Interviewer: The starting design is an antibody Fv against an archaeal Trm112 family protein.

Target: MREGFRIKRKLMDILACPIDKYYPLELHVFEEKEEIVEGLIVCPKCLRWYPIRDEIPEMLPDELREEKDDLPFLEKWKDRIPKKILLEGKPFNLRKKAET

Starting design: VH: EVQLVQSGGGLVKPGGSLRLSCAASGIIIRFYYMSWVRQAPGKGLEWVSVIFTDGSTKYADSVKGRFTISRDNSKNTLYLQMNSLRAEDTAVYYCARSPVFFPNLILFDYWGQGTLVTVSS VL: DIQMTQSPSSLSASVGDRVTITCRASQSVSYALNWYQQKPGKAPKLLIYAAKFLYSGVPSRFSGSGSETEFTLTISSLHPDDFATYYCQQGTDNYPLTFGQGTKVEIK

With each chain numbered sequentially, how does it sit?

Designer: Heavy-chain CDR-H3 lies against a largely hydrophobic target patch of Phe5, Leu11, Ile14, Leu15, Pro18 and Met59. CDR-H1 reaches the target's Pro61, Glu63 and Leu64, while light-chain CDR-L2 runs along its N-terminal stretch. All structures and binding effects here are computed, not measured, and may be mistaken.

Interviewer: Is heavy-chain Phe31→Asn deleterious to binding?

Designer: Yes, it is predicted to be. This CDR-H1 phenylalanine rests on the target's Pro61, Glu63 and Leu64, and with asparagine no reliable pose emerges. A small polar group probably cannot cover that surface.

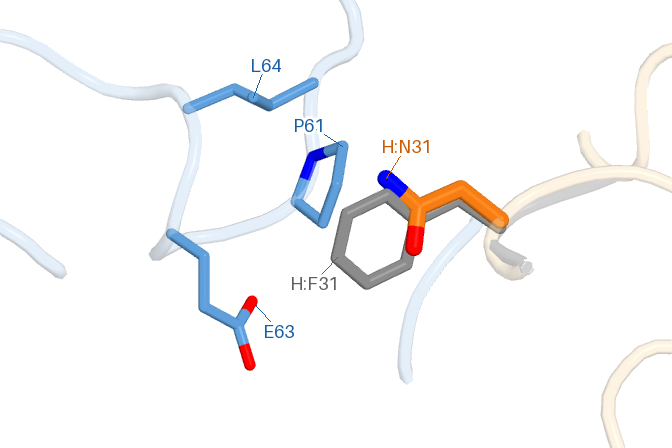
Heavy-chain Phe31→Asn, overlaid on the earlier pose by target Pro61, Glu63 and Leu64, with the old side chain gray, the new orange and target residues blue. Here and below, any dashes link polar atoms that lie close in one sampled model; the text counts only contacts that most of the models share.

Interviewer: Is the light-chain Tyr55→Ala design expected to bind less well than the working design?

Designer: Yes, weaker binding is predicted. The CDR-L2 tyrosine lies against target Gly4 and Phe5, whereas the alanine design cannot be placed with confidence. A methyl group is presumably too short to reach them.

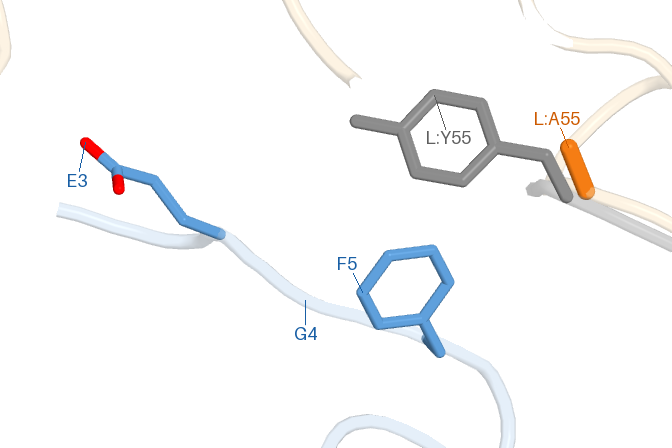
Light-chain Tyr55→Ala near target Glu3, Gly4 and Phe5.

Interviewer: How does neighbouring light-chain Ser56→Thr look for binding?

Designer: Unremarkable, with predicted binding about unchanged. Threonine keeps serine's packing and backbone-to-backbone hydrogen bond with target Gly4. It adds a side-chain bond to that backbone, without evident benefit.

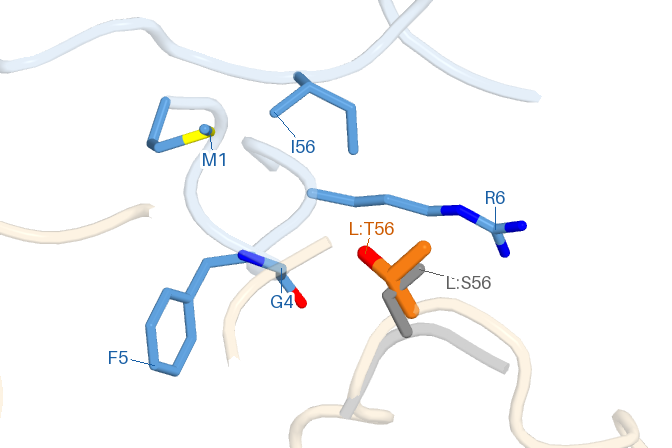
Light-chain Ser56→Thr near target Gly4, Phe5 and Arg6.

Interviewer: How do heavy-chain Phe31→Tyr and Leu107→Ile together change affinity?

Designer: They are expected to leave it much the same. Tyrosine retains target Pro61 and Glu63 but loses Leu64, while CDR-H3 position 107 still meets target Phe5. Light-chain Ser56 also picks up target Arg6. Similar side chains seem to do similar jobs here.

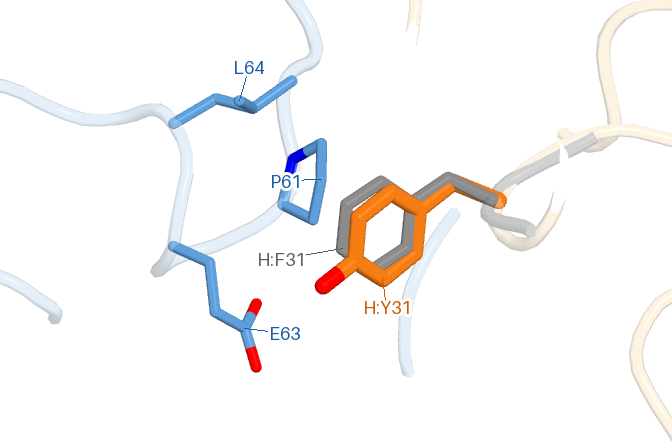
Heavy-chain Phe31→Tyr near target Pro61, Glu63 and Leu64.

Interviewer: Are light-chain Ala50→Lys and Ser56→Lys deleterious?

Designer: Yes, severely so in the prediction. In CDR-L2, Ala50 only grazes target Ile14 and Ser56 bonds to target Gly4; with both lysines, there is no dependable pose. Long, charged side chains may crowd this edge, though neither can be blamed individually.

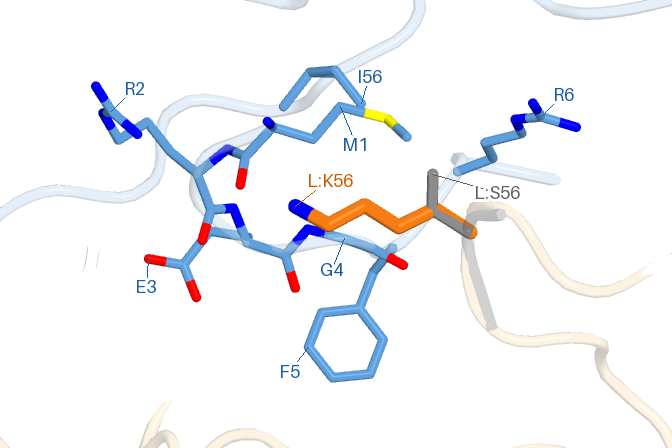
Light-chain Ser56→Lys, overlaid on the earlier pose near target Arg2, Gly4 and Arg6.

Interviewer: Is weaker binding expected from heavy-chain Pro103→Tyr?

Designer: No, much better binding is predicted, and this becomes the working design. The CDR-H3 proline touches target Ile14, Leu15 and Ala16. Tyrosine packs against Ile14 and Tyr23 and forms a backbone-to-backbone hydrogen bond with Ile14. Proline has no amide hydrogen to donate, so freeing the backbone may be what helps. Meanwhile, heavy-chain Phe101 and Phe102 let go of target Leu15 and Leu11 respectively, and light-chain Lys52 eases away from the like-charged target Lys10.

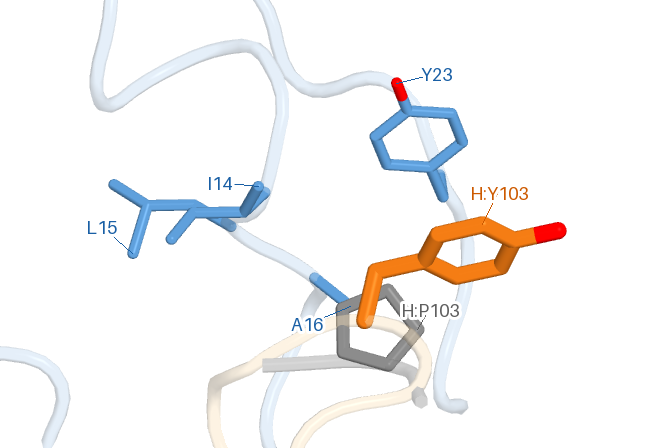
Heavy-chain Pro103→Tyr near target Ile14, Leu15, Ala16 and Tyr23.

Interviewer: How does heavy-chain Leu105→Tyr look?

Designer: Poor; modelled binding deteriorates. This CDR-H3 leucine just brushes target Ile14. Tyrosine packs against it properly, and heavy-chain Tyr103 gains target Ala16, so the contacts do not explain the decline.

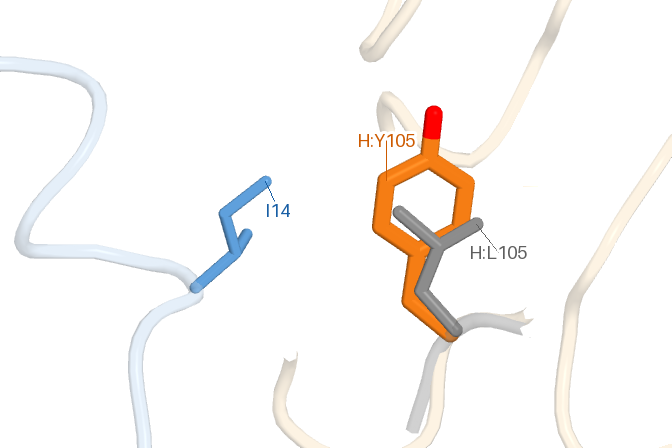
Heavy-chain Leu105→Tyr beside target Ile14.

Interviewer: How do heavy-chain Phe31→Gly and Tyr103→Pro change affinity?

Designer: They are predicted to lower it sharply. Glycine scarcely reaches target Pro61 and Leu64. Proline touches target Ala16 but gives up Tyr23 and Ile14, including the backbone bond. Other contacts shift too, with heavy-chain Phe101 trading target Pro18 for Leu15. Both replacements plausibly contribute.

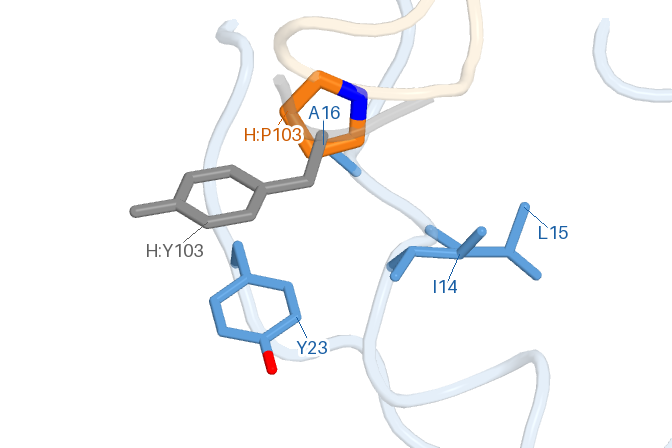
Heavy-chain Tyr103→Pro near target Ile14, Ala16 and Tyr23.

Interviewer: Is heavy-chain Phe101→Ile with light-chain Lys52→Asp deleterious?

Designer: No, it is predicted to be advantageous, and both enter the working design. In CDR-H3, isoleucine exchanges target Phe5 for Leu15 while keeping Pro18, Met59 and the backbone bond to Ala16. In CDR-L2, aspartate forms a salt bridge with target Lys10, which lysine hardly touched. Opposite charges suit each other, but the credit belongs to the pair of replacements.

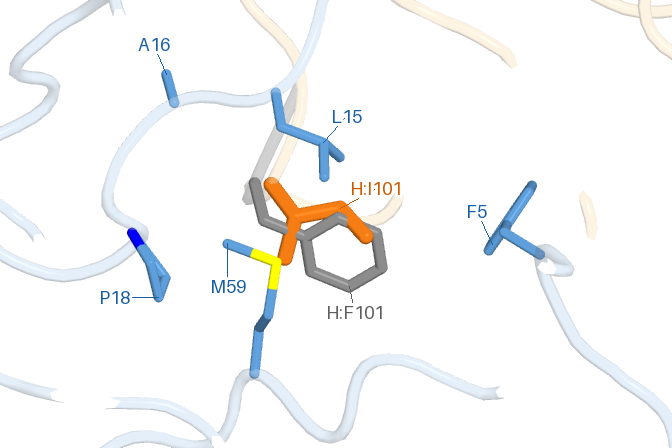
Heavy-chain Phe101→Ile near target Phe5, Leu15, Ala16, Pro18 and Met59.

Interviewer: Would the heavy-chain Leu105→Gly design be expected to bind less well?

Designer: Yes, weaker binding is predicted. Leucine's faint touch on target Ile14 disappears, which seems little to lose. Since tyrosine also fares worse, leucine may be the right size to support the loop's shape.

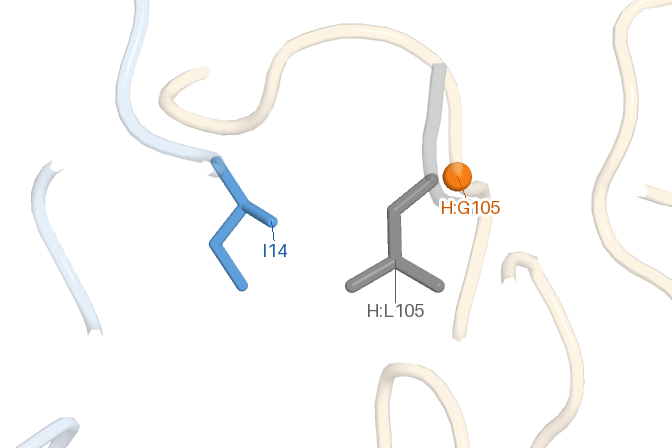
Heavy-chain Leu105→Gly beside target Ile14.

Interviewer: How does heavy-chain Tyr103→Ala look?

Designer: Unremarkable, with computed binding holding steady. Alanine loses the packing on target Ile14 but keeps the backbone bond and still touches target Tyr23, to which heavy-chain Asn104 now hydrogen-bonds. That suggests tyrosine's advantage over proline owes more to the backbone than to the ring.

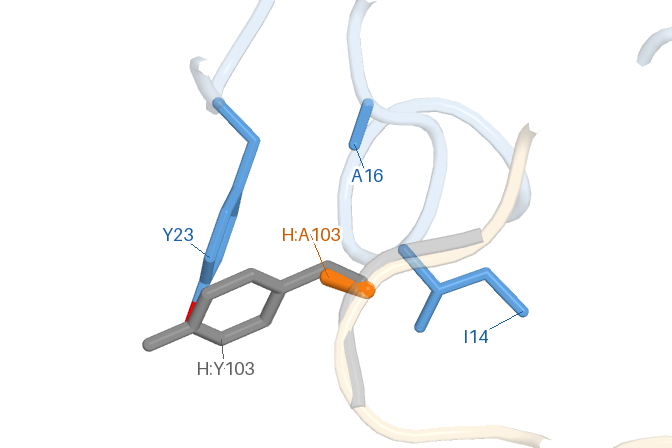
Heavy-chain Tyr103→Ala near target Ile14, Ala16 and Tyr23.

Interviewer: How do light-chain Asp52→Gln and Ser56→Arg change affinity?

Designer: They probably leave it unchanged, going by the prediction. Glutamine gives up the salt bridge to target Lys10. Serine by now bonds to the backbones of target Arg2 and Gly4 and touches Glu3, whereas arginine only rests against Gly4. These polar contacts appear dispensable, perhaps because water competes for them.

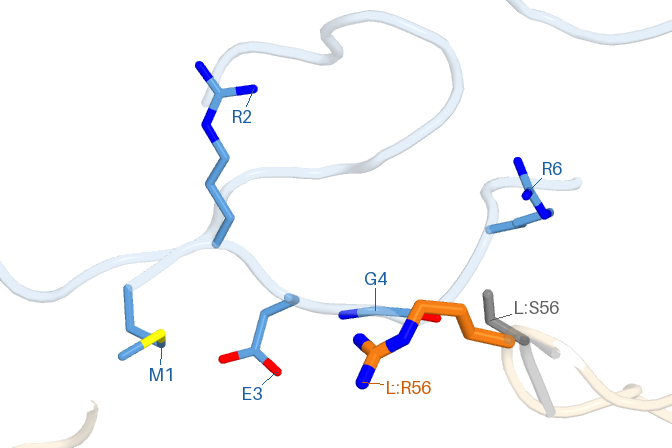
Light-chain Ser56→Arg near target Arg2, Glu3 and Gly4.

Interviewer: Are heavy-chain Tyr33→Asp and light-chain Phe53→Tyr deleterious?

Designer: No, together they are predicted to be neutral. CDR-H1 position 33 loses a marginal contact with target Lys21, and aspartate makes no salt bridge in its place. At CDR-L2 position 53, the ring still covers target Lys10, Leu11 and Ile14, adding a hydrogen bond to the Lys10 backbone. Heavy-chain Val100 slips off target Pro18.

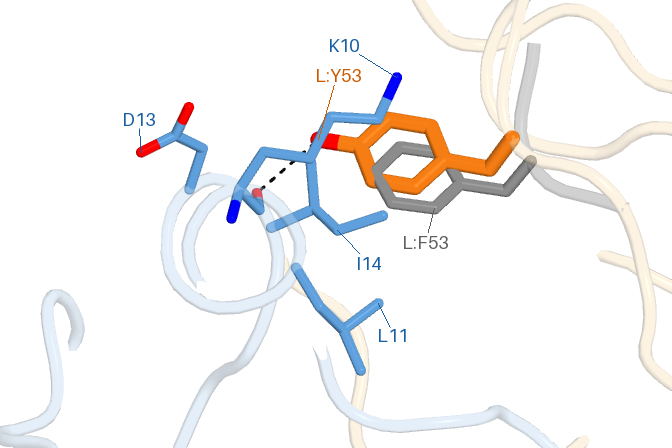
Light-chain Phe53→Tyr near target Lys10, Leu11 and Ile14.

Interviewer: Is weaker binding expected from heavy-chain Pro99→Met with light-chain Tyr31→Val?

Designer: Yes, far weaker binding is predicted. The CDR-H3 proline sits against target Phe5 and the CDR-L1 tyrosine against target Ile14; with both replaced, no convincing pose is found. Methionine may loosen the loop, or valine may fall short of Ile14, but the effects cannot be separated.

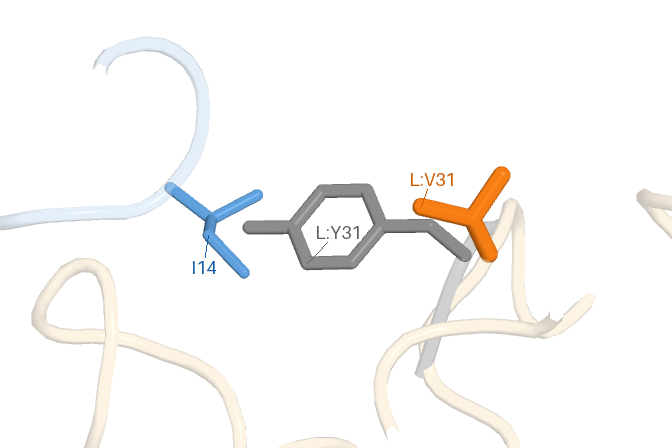
Light-chain Tyr31→Val, overlaid on the earlier pose beside target Ile14.

Interviewer: How does heavy-chain Tyr110→Ile with light-chain Phe53→Ser look?

Designer: Poor; predicted binding declines. The CDR-H3 tyrosine hydrogen-bonds to target Glu3, which isoleucine's side chain cannot do. Serine abandons the ring's packing on target Lys10, Leu11 and Ile14. Neither new residue holds a lasting contact, and either loss could matter.

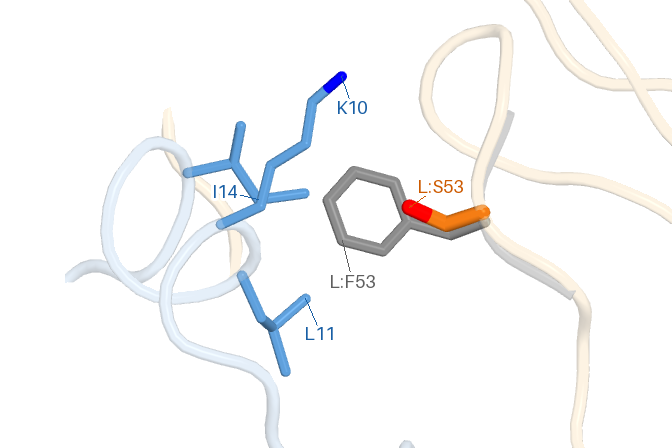
Light-chain Phe53→Ser near target Lys10, Leu11 and Ile14.

Interviewer: How do heavy-chain Ile101→Phe and Tyr103→Arg change affinity?

Designer: They are expected to raise it, and both join the working design. Phenylalanine regains target Phe5 while keeping isoleucine's contacts. Arginine preserves tyrosine's packing and backbone bond, and adds a hydrogen bond to the backbone of target Asp13. Heavy-chain Val100 also gains a backbone bond to target Lys21. Fuller packing and extra hydrogen bonding may both help.

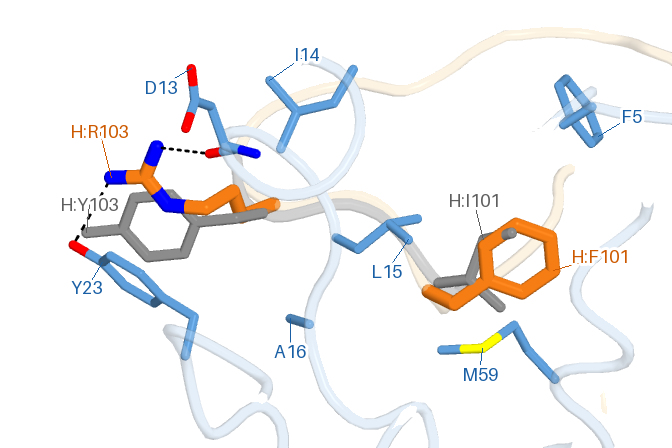
Heavy-chain Ile101→Phe and Tyr103→Arg near target Phe5, Asp13, Ile14, Tyr23 and Met59.

Interviewer: Are heavy-chain Phe102→Ile and Tyr110→Arg deleterious?

Designer: No, they are neutral in the model. In CDR-H3, isoleucine keeps target Phe5 and Ile14 but loses Leu15. Arginine forms a salt bridge with target Glu3, which tyrosine now only skims, and light-chain Phe53 regains target Ile14. Gains and losses may cancel.

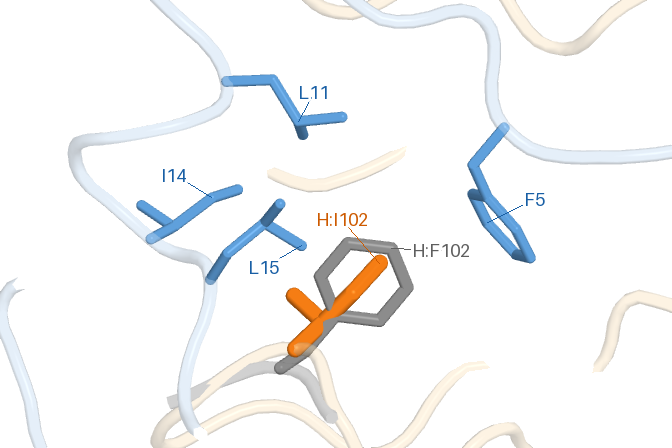
Heavy-chain Phe102→Ile near target Phe5, Ile14 and Leu15.

Interviewer: With heavy-chain Arg103→Lys and light-chain Tyr55→Leu, is the design expected to bind less well?

Designer: No, comparable binding is predicted. Lysine drops the bond to target Asp13 but retains the Ile14 backbone bond and the packing on Ile14 and Tyr23. Leucine loses target Gly4 yet still reaches Phe5, so it apparently supplies the bulk that alanine lacks.

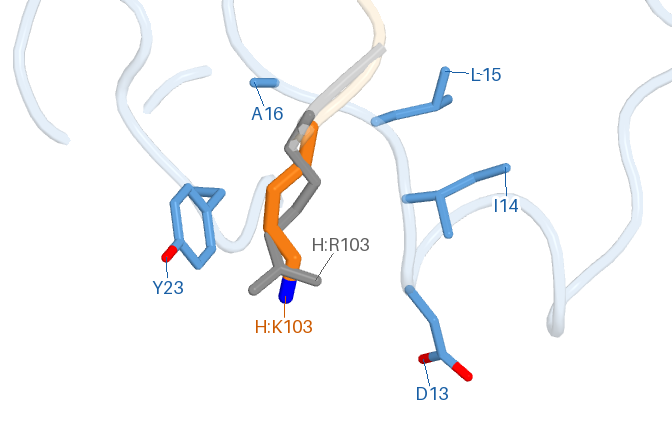
Heavy-chain Arg103→Lys near target Asp13, Ile14 and Tyr23.

Interviewer: Which design is best overall?

Designer: The one reached through heavy-chain Ile101→Phe and Tyr103→Arg. It differs from the start only by heavy-chain Pro103→Arg and light-chain Lys52→Asp, and is predicted to bind far better, with a confidently modelled interface.

Its sequence is: VH: EVQLVQSGGGLVKPGGSLRLSCAASGIIIRFYYMSWVRQAPGKGLEWVSVIFTDGSTKYADSVKGRFTISRDNSKNTLYLQMNSLRAEDTAVYYCARSPVFFRNLILFDYWGQGTLVTVSS VL: DIQMTQSPSSLSASVGDRVTITCRASQSVSYALNWYQQKPGKAPKLLIYAADFLYSGVPSRFSGSGSETEFTLTISSLHPDDFATYYCQQGTDNYPLTFGQGTKVEIK

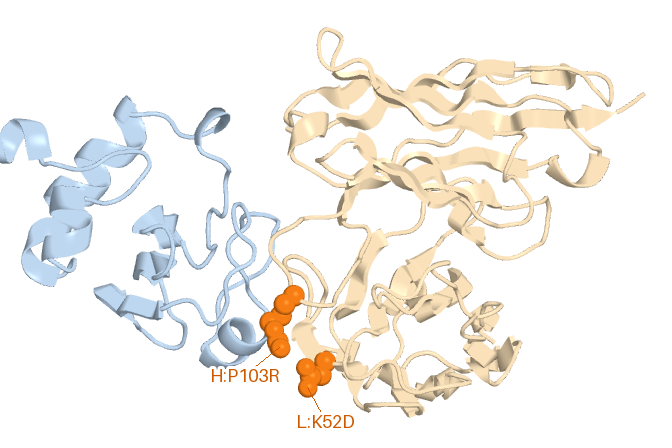
The whole final complex, with the target pale blue, the binder pale orange and side chains that differ from the start as orange spheres.

Interviewer: What does this target want from a binder?

Designer: The predictions favor hydrophobic cover over its Phe5, Ile14, Leu15, Pro18 and Met59, with backbone hydrogen bonds to its Ile14 and Ala16. On the heavy chain, that means phenylalanine or isoleucine at 101 and 102, leucine at 105, and an aromatic ring at 31 facing target Pro61. Position 103 is best freed of proline: tyrosine, alanine, arginine and lysine all make the backbone bond.

On the light chain, they favor a ring at 53, a sizeable hydrophobic residue at 55, and aspartate or glutamine at 52 opposite target Lys10, while 56 tolerates serine, threonine or arginine. They argue against shrinking heavy-chain 31 or light-chain 55, putting lysines at both light-chain 50 and 56, or replacing heavy-chain Pro99 and light-chain Tyr31 together. An added contact alone is no assurance of better predicted binding.